A site lined with leucine, isoleucine and aromatic residues, but bordered by charges, poses a double problem: a binder must cover the nonpolar surface closely while accommodating polar groups at its rim. The site here is largely helical and belongs to a TetR family transcriptional regulator C-terminal domain-containing protein from Enterobacteriaceae. Every structure, and every gain, loss or neutral effect, is estimated by computation rather than measured.

Target sequence: TREYPPASRRDSMEMRAGAPMLMDELTGELKALIDEKSALIAGWVKSGKLAPIDPQHLIFMIWASTQHYADFAPQVEAVTGATLRDEIFFNQTVENVRRVIIEGIRPR

Starting binder sequence: EEEEEGEEEDDEEEEALLRAKRRKAAFRLPLNIFKGILREIQEADKKKGKKDSKKKKKKKKEEEEELEELVKAMEAMAEGLAAPV

Structure prediction before any mutation:
């Protein structure tokens, strides 16, 4: 978060600020990034290092698991008594989520 | 003289701190998951008898950097989606 400077890094986006304009730029940047990282994952699948999986869905599953803990932190805390700020809970979360994902994409 | 600004700045600062803590905690998780995936791939390479090399070590570092890029972009998108419209 502190690696994100304010609007000063957005000199190409400054001023036009309208919500439709901002969404178009975010969509294009997100799509390009997802395509790039999908190609990395697809290479792993093609070389047999990962089981067959749609790279976009893999990325979104990982994204959803992290967004849930942030966006629904009060619900997570109500159920578990903890949040990701608790290092024990964080490590448990990583191990459980990673295990499910790894077993699902491990080549057989 | 800041006779009228102190109260609103305290509230805004507290909210910003809470948002930063939530975002920081959340974005540690996907990076750790992606790093775990990368380790699994590297272990598969060892099982095939591939030897470590300067080229392989450089490729591993580049892949970690690409995954860090993805995580930072996800963080930025979450911040943008939460912004008022």
């Amino acid at each position: 978060t502190r690696e994100y400077p304010p609007a000063s890094r957005r000199d190409s986006m400054e001023m036009r600020a309208g919500a439709p304009m901002l969404m178009d730029e975010l969509t294009g940047e997100l799509k390009a990034l997802i395509d790039e990282k999908s190609a990395l994952i697809a290479g792993w699948v093609k070389s047999g290092k990962l089981a067959p999986i749609d790279p976009q869905h893999l990325i979104f599953m990982i994204w959803a698991s992290t967004q849930h803990y942030a966006d629904f932190a009060p619900q997570v805390e109500a159920v578990t008594g903890a949040t990701l700020r608790d290092e024990i809970f964080f490590n448990q979360t990583v191990e459980n989520v990673r295990r499910v994902i790894i077993e699902g994409i491990r080549p057989r | 003289e800041e006779e009228e600004e102190g109260e609103e700045e305290d509230d805004e600062e507290e909210e910003a701190l809470l948002r930063a803590k939530r975002r920081k905690a959340a974005f540690r998780l996907p990076l750790n998951i992606f790093k775990g995936i990368l380790r699994e791939i590297q272990e598969a390479d060892k099982k095939k008898g591939k030897k470590d090399s300067k080229k392989k070590k450089k490729k591993k570092k580049e892949e970690e950097e690409e995954l860090e890029e993805l995580v930072k972009a996800m963080e930025a998108m979450a911040e943008g989606l939460a912004a008022p419209v």

This 85-residue minibinder presents two helices to the site. Each design is compared with the template, the best binder so far, and swaps always refer to binder residues.

K21E+F34I+E40Q, all in the first helix, ranks worse than the starting template. Beforehand, F34 lies against target I62, E40 rests on target I102, and K21 has no lasting partner. The swaps reverse one charge, remove another and trade a ring for a branched chain, but the resulting complex is too uncertain to show which matters.

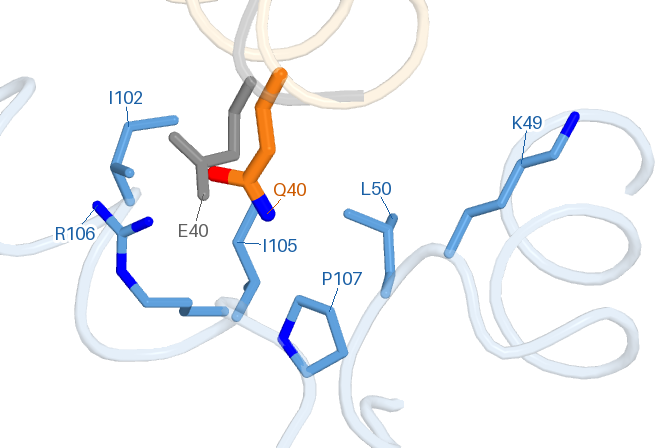
E40Q near target I102, I105 and R106, with the old side chain gray, the new one orange and target residues blue. Each close-up shows one of several predicted models, with close polar atoms joined by dashes; the text follows the consensus of the predictions, so the two can differ.

P30S, also in the first helix, gives a predicted gain and becomes the template. Serine keeps proline's contact with target T66 and adds a hydrogen bond to it, although binder A26 leaves target A70 and binder L29 leaves target Y69. Replacing proline also restores a backbone amide hydrogen, so the benefit may come from a more regular helix.

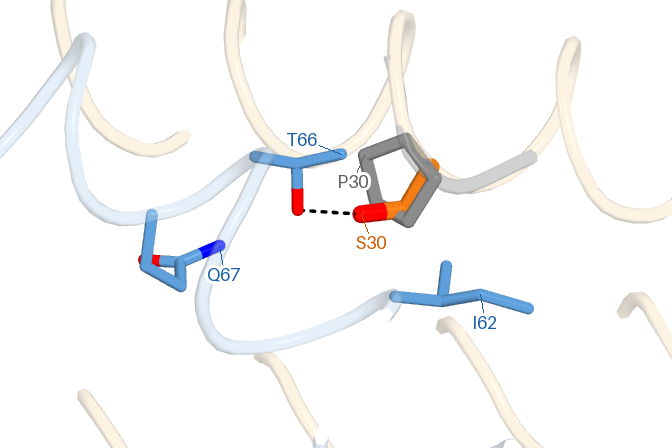
P30S beside target I62, T66 and Q67.

With R28D+L70P, predicted binding is weaker, and no reliable pose emerges. In the template, R28 forms a salt bridge with target E87 and lies on target F90, while L70 in the second helix meets target L33, K37 and I59. Aspartate could repel the former partner and proline could distort the helix, but the effects cannot be separated.

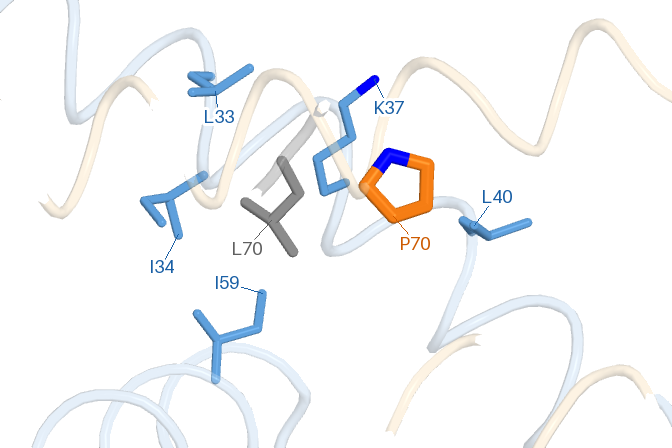
L70P overlaid on the template's pose, near target L33, K37 and I59.

A78S leaves the ranking essentially unchanged. This second-helix alanine only grazes target W63, and serine forms a hydrogen bond to it. The bond may merely repay the cost of taking a hydroxyl out of water, and the template keeps alanine.

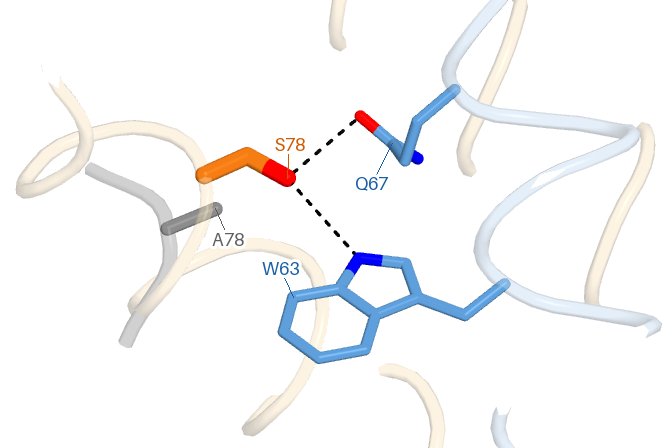
A78S beside target W63 and Q67.

R22Y is neutral and is not retained. Arginine in the first helix rests on target A70, A73 and P74; tyrosine keeps the alanines and exchanges P74 for target T83 and R85. Elsewhere, binder E63 meets target L40, while binder R39 approaches the like-charged target R98, so the changes may offset one another.

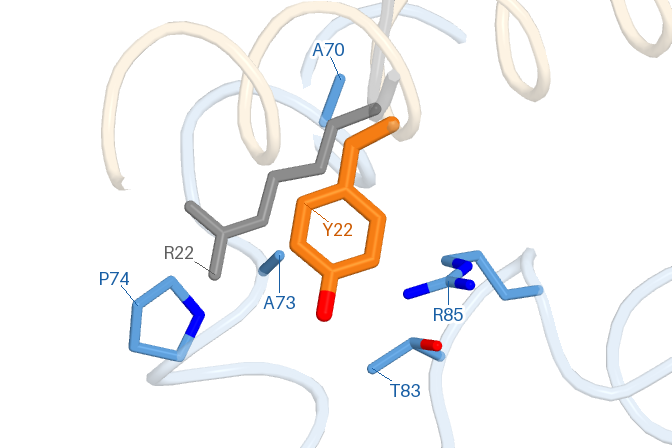
R22Y among target A70, A73, P74, T83 and R85.

L29K+S30T+E66W brings a predicted loss and leaves the binder's placement uncertain. Template L29 occupies a mostly nonpolar patch of target T66, L84, F90, T93 and V94, and S30 hydrogen-bonds to target T66. Binder E66 pairs with target K37, close to the acidic target E36. Burying lysine is a plausible liability, though so is losing that salt bridge.

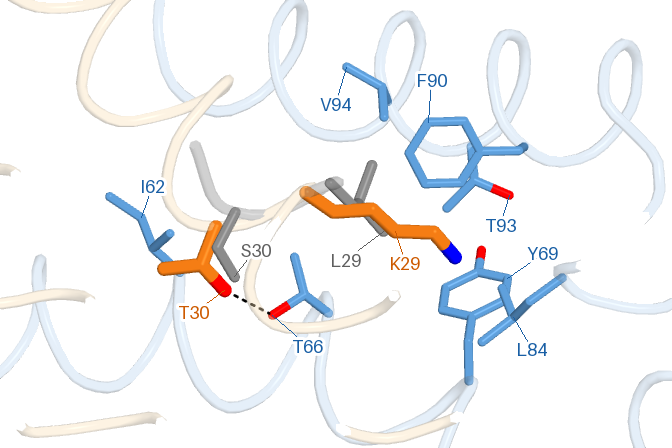
L29K+S30T near target T66, L84, F90 and V94.

L29V ranks better and is carried forward. Valine retains target T66, L84, F90 and V94 while giving up T93. Binder R28 also loses its salt bridge to target E87 and binder I37 leaves target I102, though binder E63 gains target L40. The contacts do not readily explain the gain; perhaps a compact hydrophobic group fits this patch more comfortably.

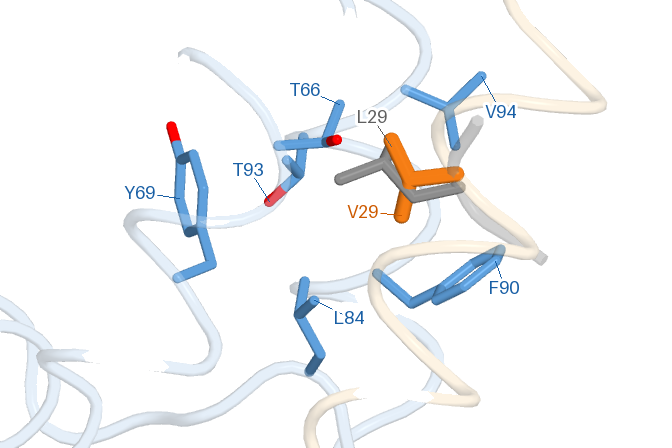
L29V among target T66, L84, F90, T93 and V94.

Predicted binding is stronger with S30A+K60Q, which becomes the template. Alanine replaces the hydrogen bond to target T66 with simple packing, and position 60 in the second helix has no persistent partner before or after. Some contacts fade, including binder F34 with target I59. Neither swap is isolated, but the hydroxyl appears dispensable, and alanine's preference for helices may help.

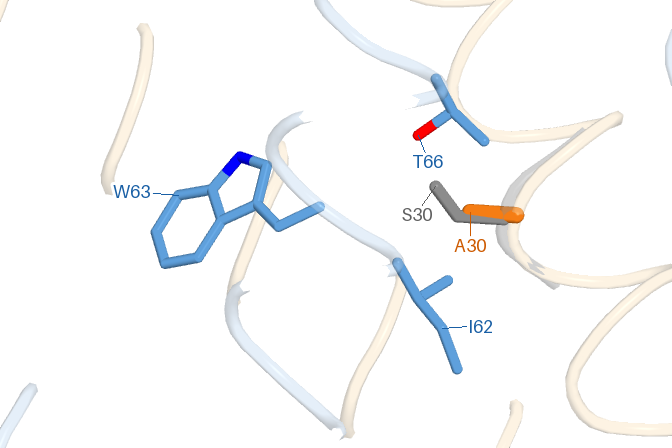
S30A beside target I62, W63 and T66.

A44L+M77Y produces a predicted gain, and both swaps are kept. In the first helix, leucine reaches target loop residues K49 and P107, where alanine had no steady contact. In the second, tyrosine keeps methionine's contact with target L30 and adds L26 and W63. Binder F34 also regains target I59. Both larger side chains cover more nonpolar surface, so either could contribute.

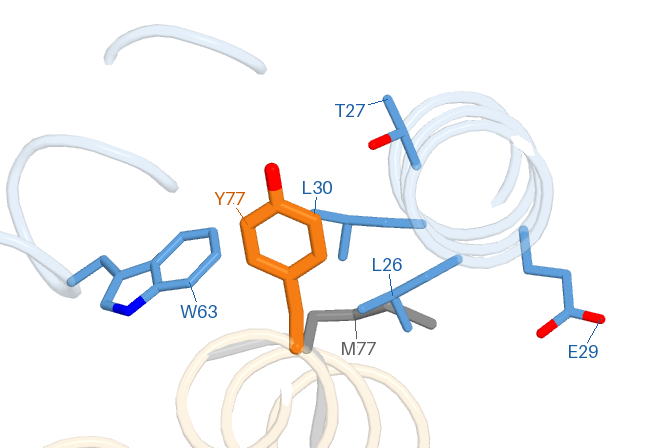
M77Y among target L26, T27, E29, L30 and W63.

E12K makes no appreciable difference and is set aside. Neither residue at this first-helix position engages the target consistently, which probably explains why a full charge reversal is tolerated.

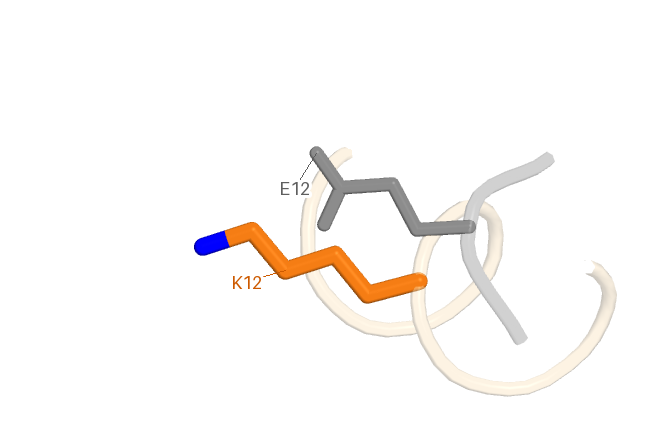
E12K, with no target residue close enough to be drawn.

A26V+I41L ranks far worse. Valine keeps alanine's contact with target Q67 and adds A70, while leucine meets the same target W44, K49 and L50 as isoleucine. Nearby, however, binder F27 loses target W63 and Q67, and binder A30 loses target T66. Extra bulk at 26 may push the first helix away, although the altered shape at 41 could share responsibility.

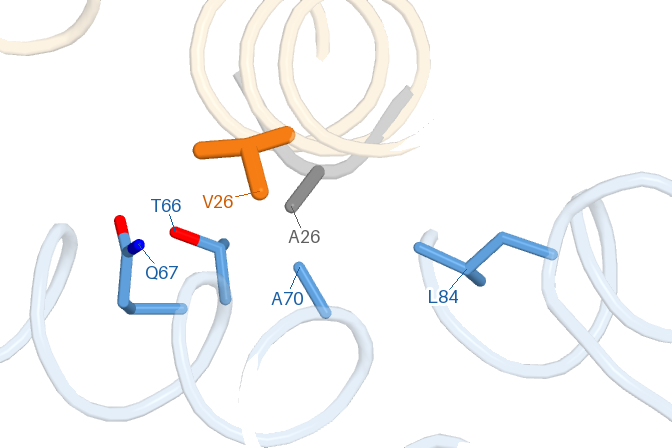
A26V near target T66, Q67, A70 and L84.

G36I causes a large predicted loss. Glycine in the first helix sits just within reach of target R98 and I102, and isoleucine lies against R98. The contacts alone do not account for so steep a fall, but the helix may pass too close to the target here to admit a branched side chain.

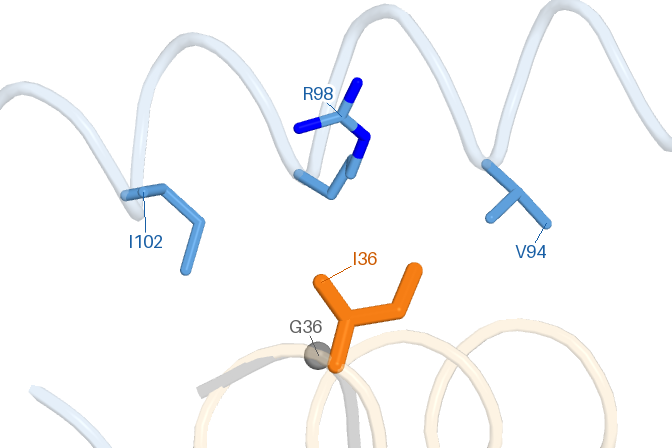
G36I near target V94, R98 and I102.

R22Y, tried on the current template, again ranks about level and is not adopted. Tyrosine keeps arginine's target A70 and A73 and extends to T83 and R85. Binder A25 also meets target F90, and binder Y77 meets target T27, yet the broader interface brings no clear advantage.

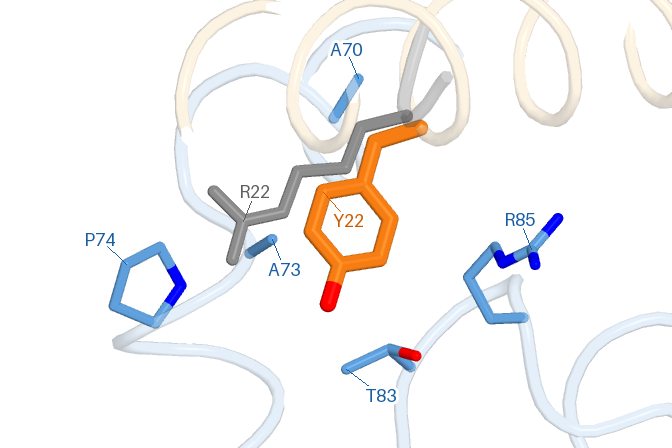
R22Y beside target A70, A73, T83 and R85.

For L44P+G80D+L81I, predicted binding is weaker. Proline gives up leucine's contacts with target K49 and P107. In the second helix, aspartate loses glycine's faint contact with target L26, and residue 81 shifts from target M23 to L26. Binder R23 gains a salt bridge to target D71 and binder Y77 a hydrogen bond to target E29, but Y77 leaves target W63 and binder E63 leaves target W44. The new polar pairs seem not to compensate for the lost packing.

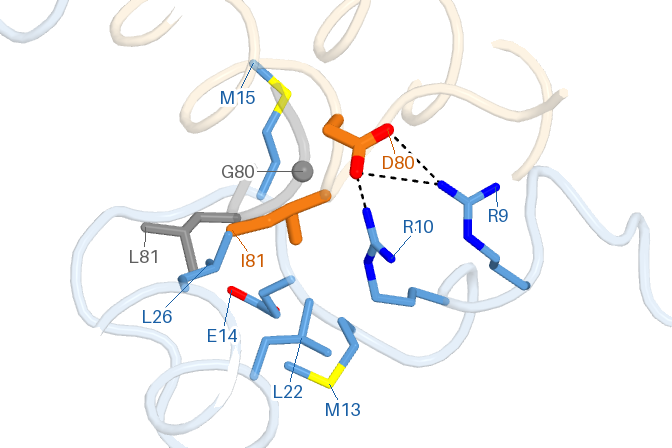
L81I and G80D near target M15, L22 and L26, with the old binder overlaid on the new pose.

A26P ranks worse. Proline adds target T66, A70 and L84 to alanine's Q67, but binder R22 leaves target A70 and A73 and approaches the like-charged target R85, while binder F27 loses target W63. As with valine, a bulkier residue seems to gain local contacts at its neighbors' expense, and proline may also strain the helix.

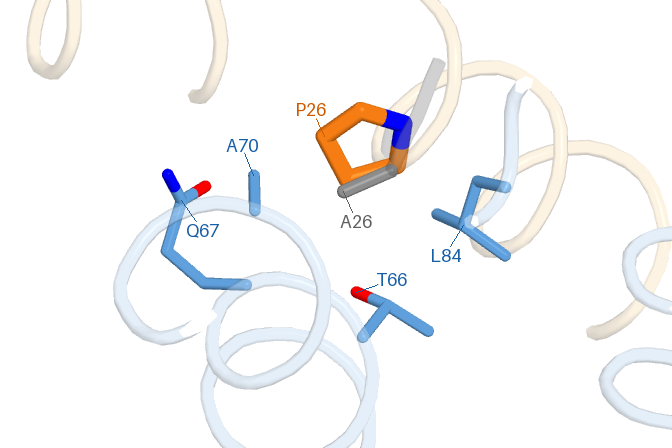
A26P among target T66, Q67, A70 and L84.

E63Q has a neutral effect, so glutamate stays. In the second helix, it lies on target L40 and W44 and hydrogen-bonds to the tryptophan, whereas glutamine only brushes them. Binder L67 also leaves target W44, while binder L70 gains target L33. The hydrogen bond appears to contribute little on balance.

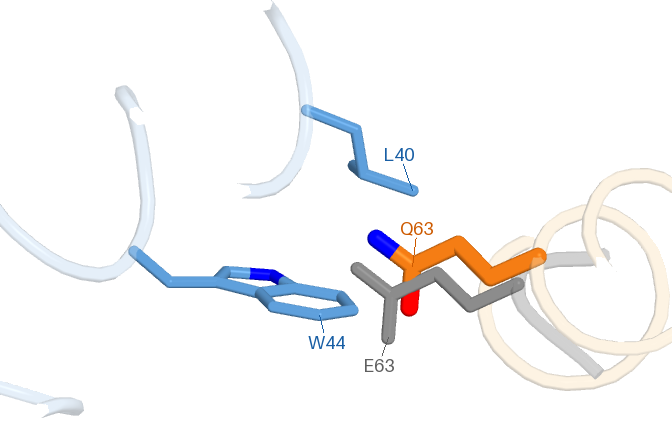
E63Q beside target L40 and W44.

A26L+E66Q gives a predicted loss. Leucine contacts target T66 instead of Q67, while binder F27 loses target Q67 and binder R22 loses target A73. Glutamine still lies on target K37 and L40, replacing the K37 salt bridge with a hydrogen bond and removing the like-charge pairing with target E36. Crowding at 26 would fit the earlier designs, though a cost at 66 cannot be excluded.

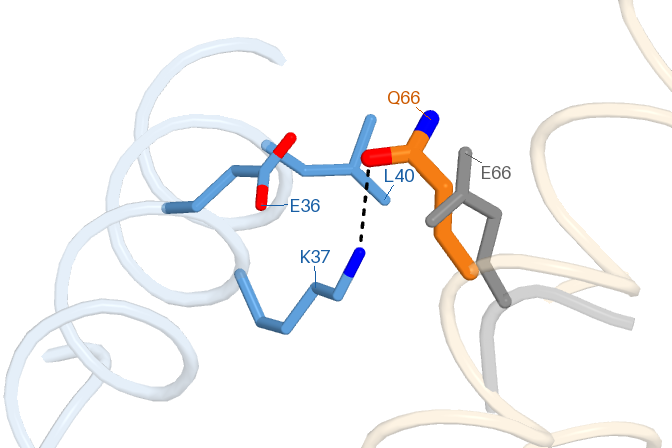
E66Q beside target E36, K37 and L40.

L67V+L81I ranks alongside the template without replacing it. The shorter valine no longer reaches target W44, while isoleucine preserves leucine's contact with target M23. These second-helix positions seem to tolerate modest changes in hydrophobic shape.

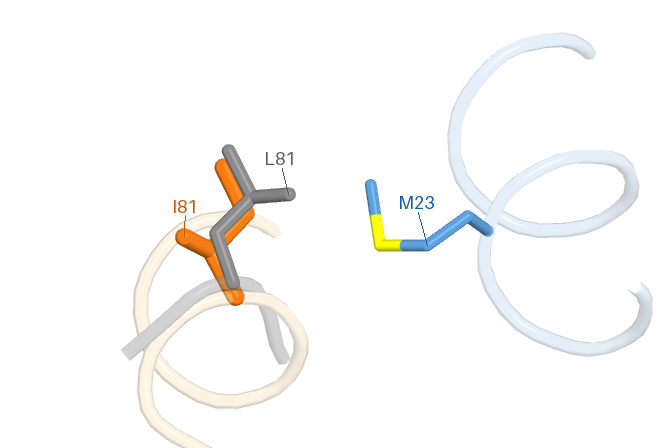
L81I beside target M23.

With R22Y+A76K+P84M, predicted binding is stronger, and all three swaps are kept. Tyrosine again adds target T83 and R85 to A70 and A73. Positions 76 and 84 in the second helix previously lacked steady partners; now lysine lies along target L26 and forms a salt bridge with target E29, and methionine meets target M23. Binder L18 also reaches target R85, and binder L70 reaches target I34. Since R22Y alone is neutral, the gain probably involves the second-helix swaps, separately or in combination.

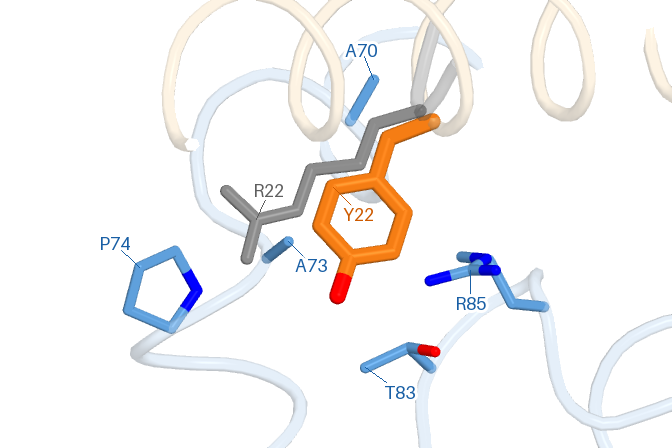
R22Y with target A70, A73, T83 and R85.

This design is the best overall, ranking far better than the start with a confidently predicted interface. It carries R22Y+L29V+P30A+A44L+K60Q+A76K+M77Y+P84M.

Final binder sequence: EEEEEGEEEDDEEEEALLRAKYRKAAFRVALNIFKGILREIQELDKKKGKKDSKKKKKKQKEEEEELEELVKAMEKYAEGLAAMV

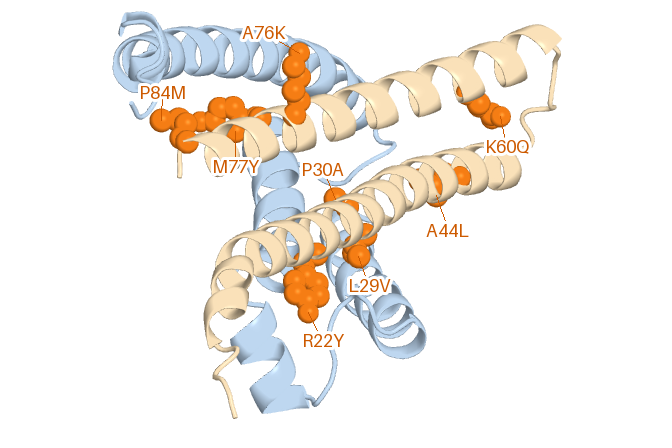
The final complex, with the target pale blue, the binder pale orange and side chains that differ from the start as orange spheres.

The predictions favor a first helix that lies close to the target, with alanine at binder positions 26 and 30, glycine at 36, and a compact hydrophobic residue at 29 facing target L84, F90 and V94. Binder F27, I33, F34, I37, L38 and I41 supply the surrounding nonpolar surface, around target W63, I62 and W44, although their individual importance is untested.

The better-ranked designs extend this surface with leucine at binder 44, tyrosine at 77 against target L26, L30 and W63, and methionine at 84 against target M23, each introduced alongside other swaps. They retain binder L70 against target I34 and I59, and pair charges at the rim: binder E66 and E69 with target K37, and binder K76 with target E29. The clearest things to avoid are added bulk at 26 or 36 and proline within the contacting helices, with charge at 29 a more tentative risk. Extra contacts or hydrogen bonds do not by themselves ensure a predicted gain, particularly when neighboring packing is lost.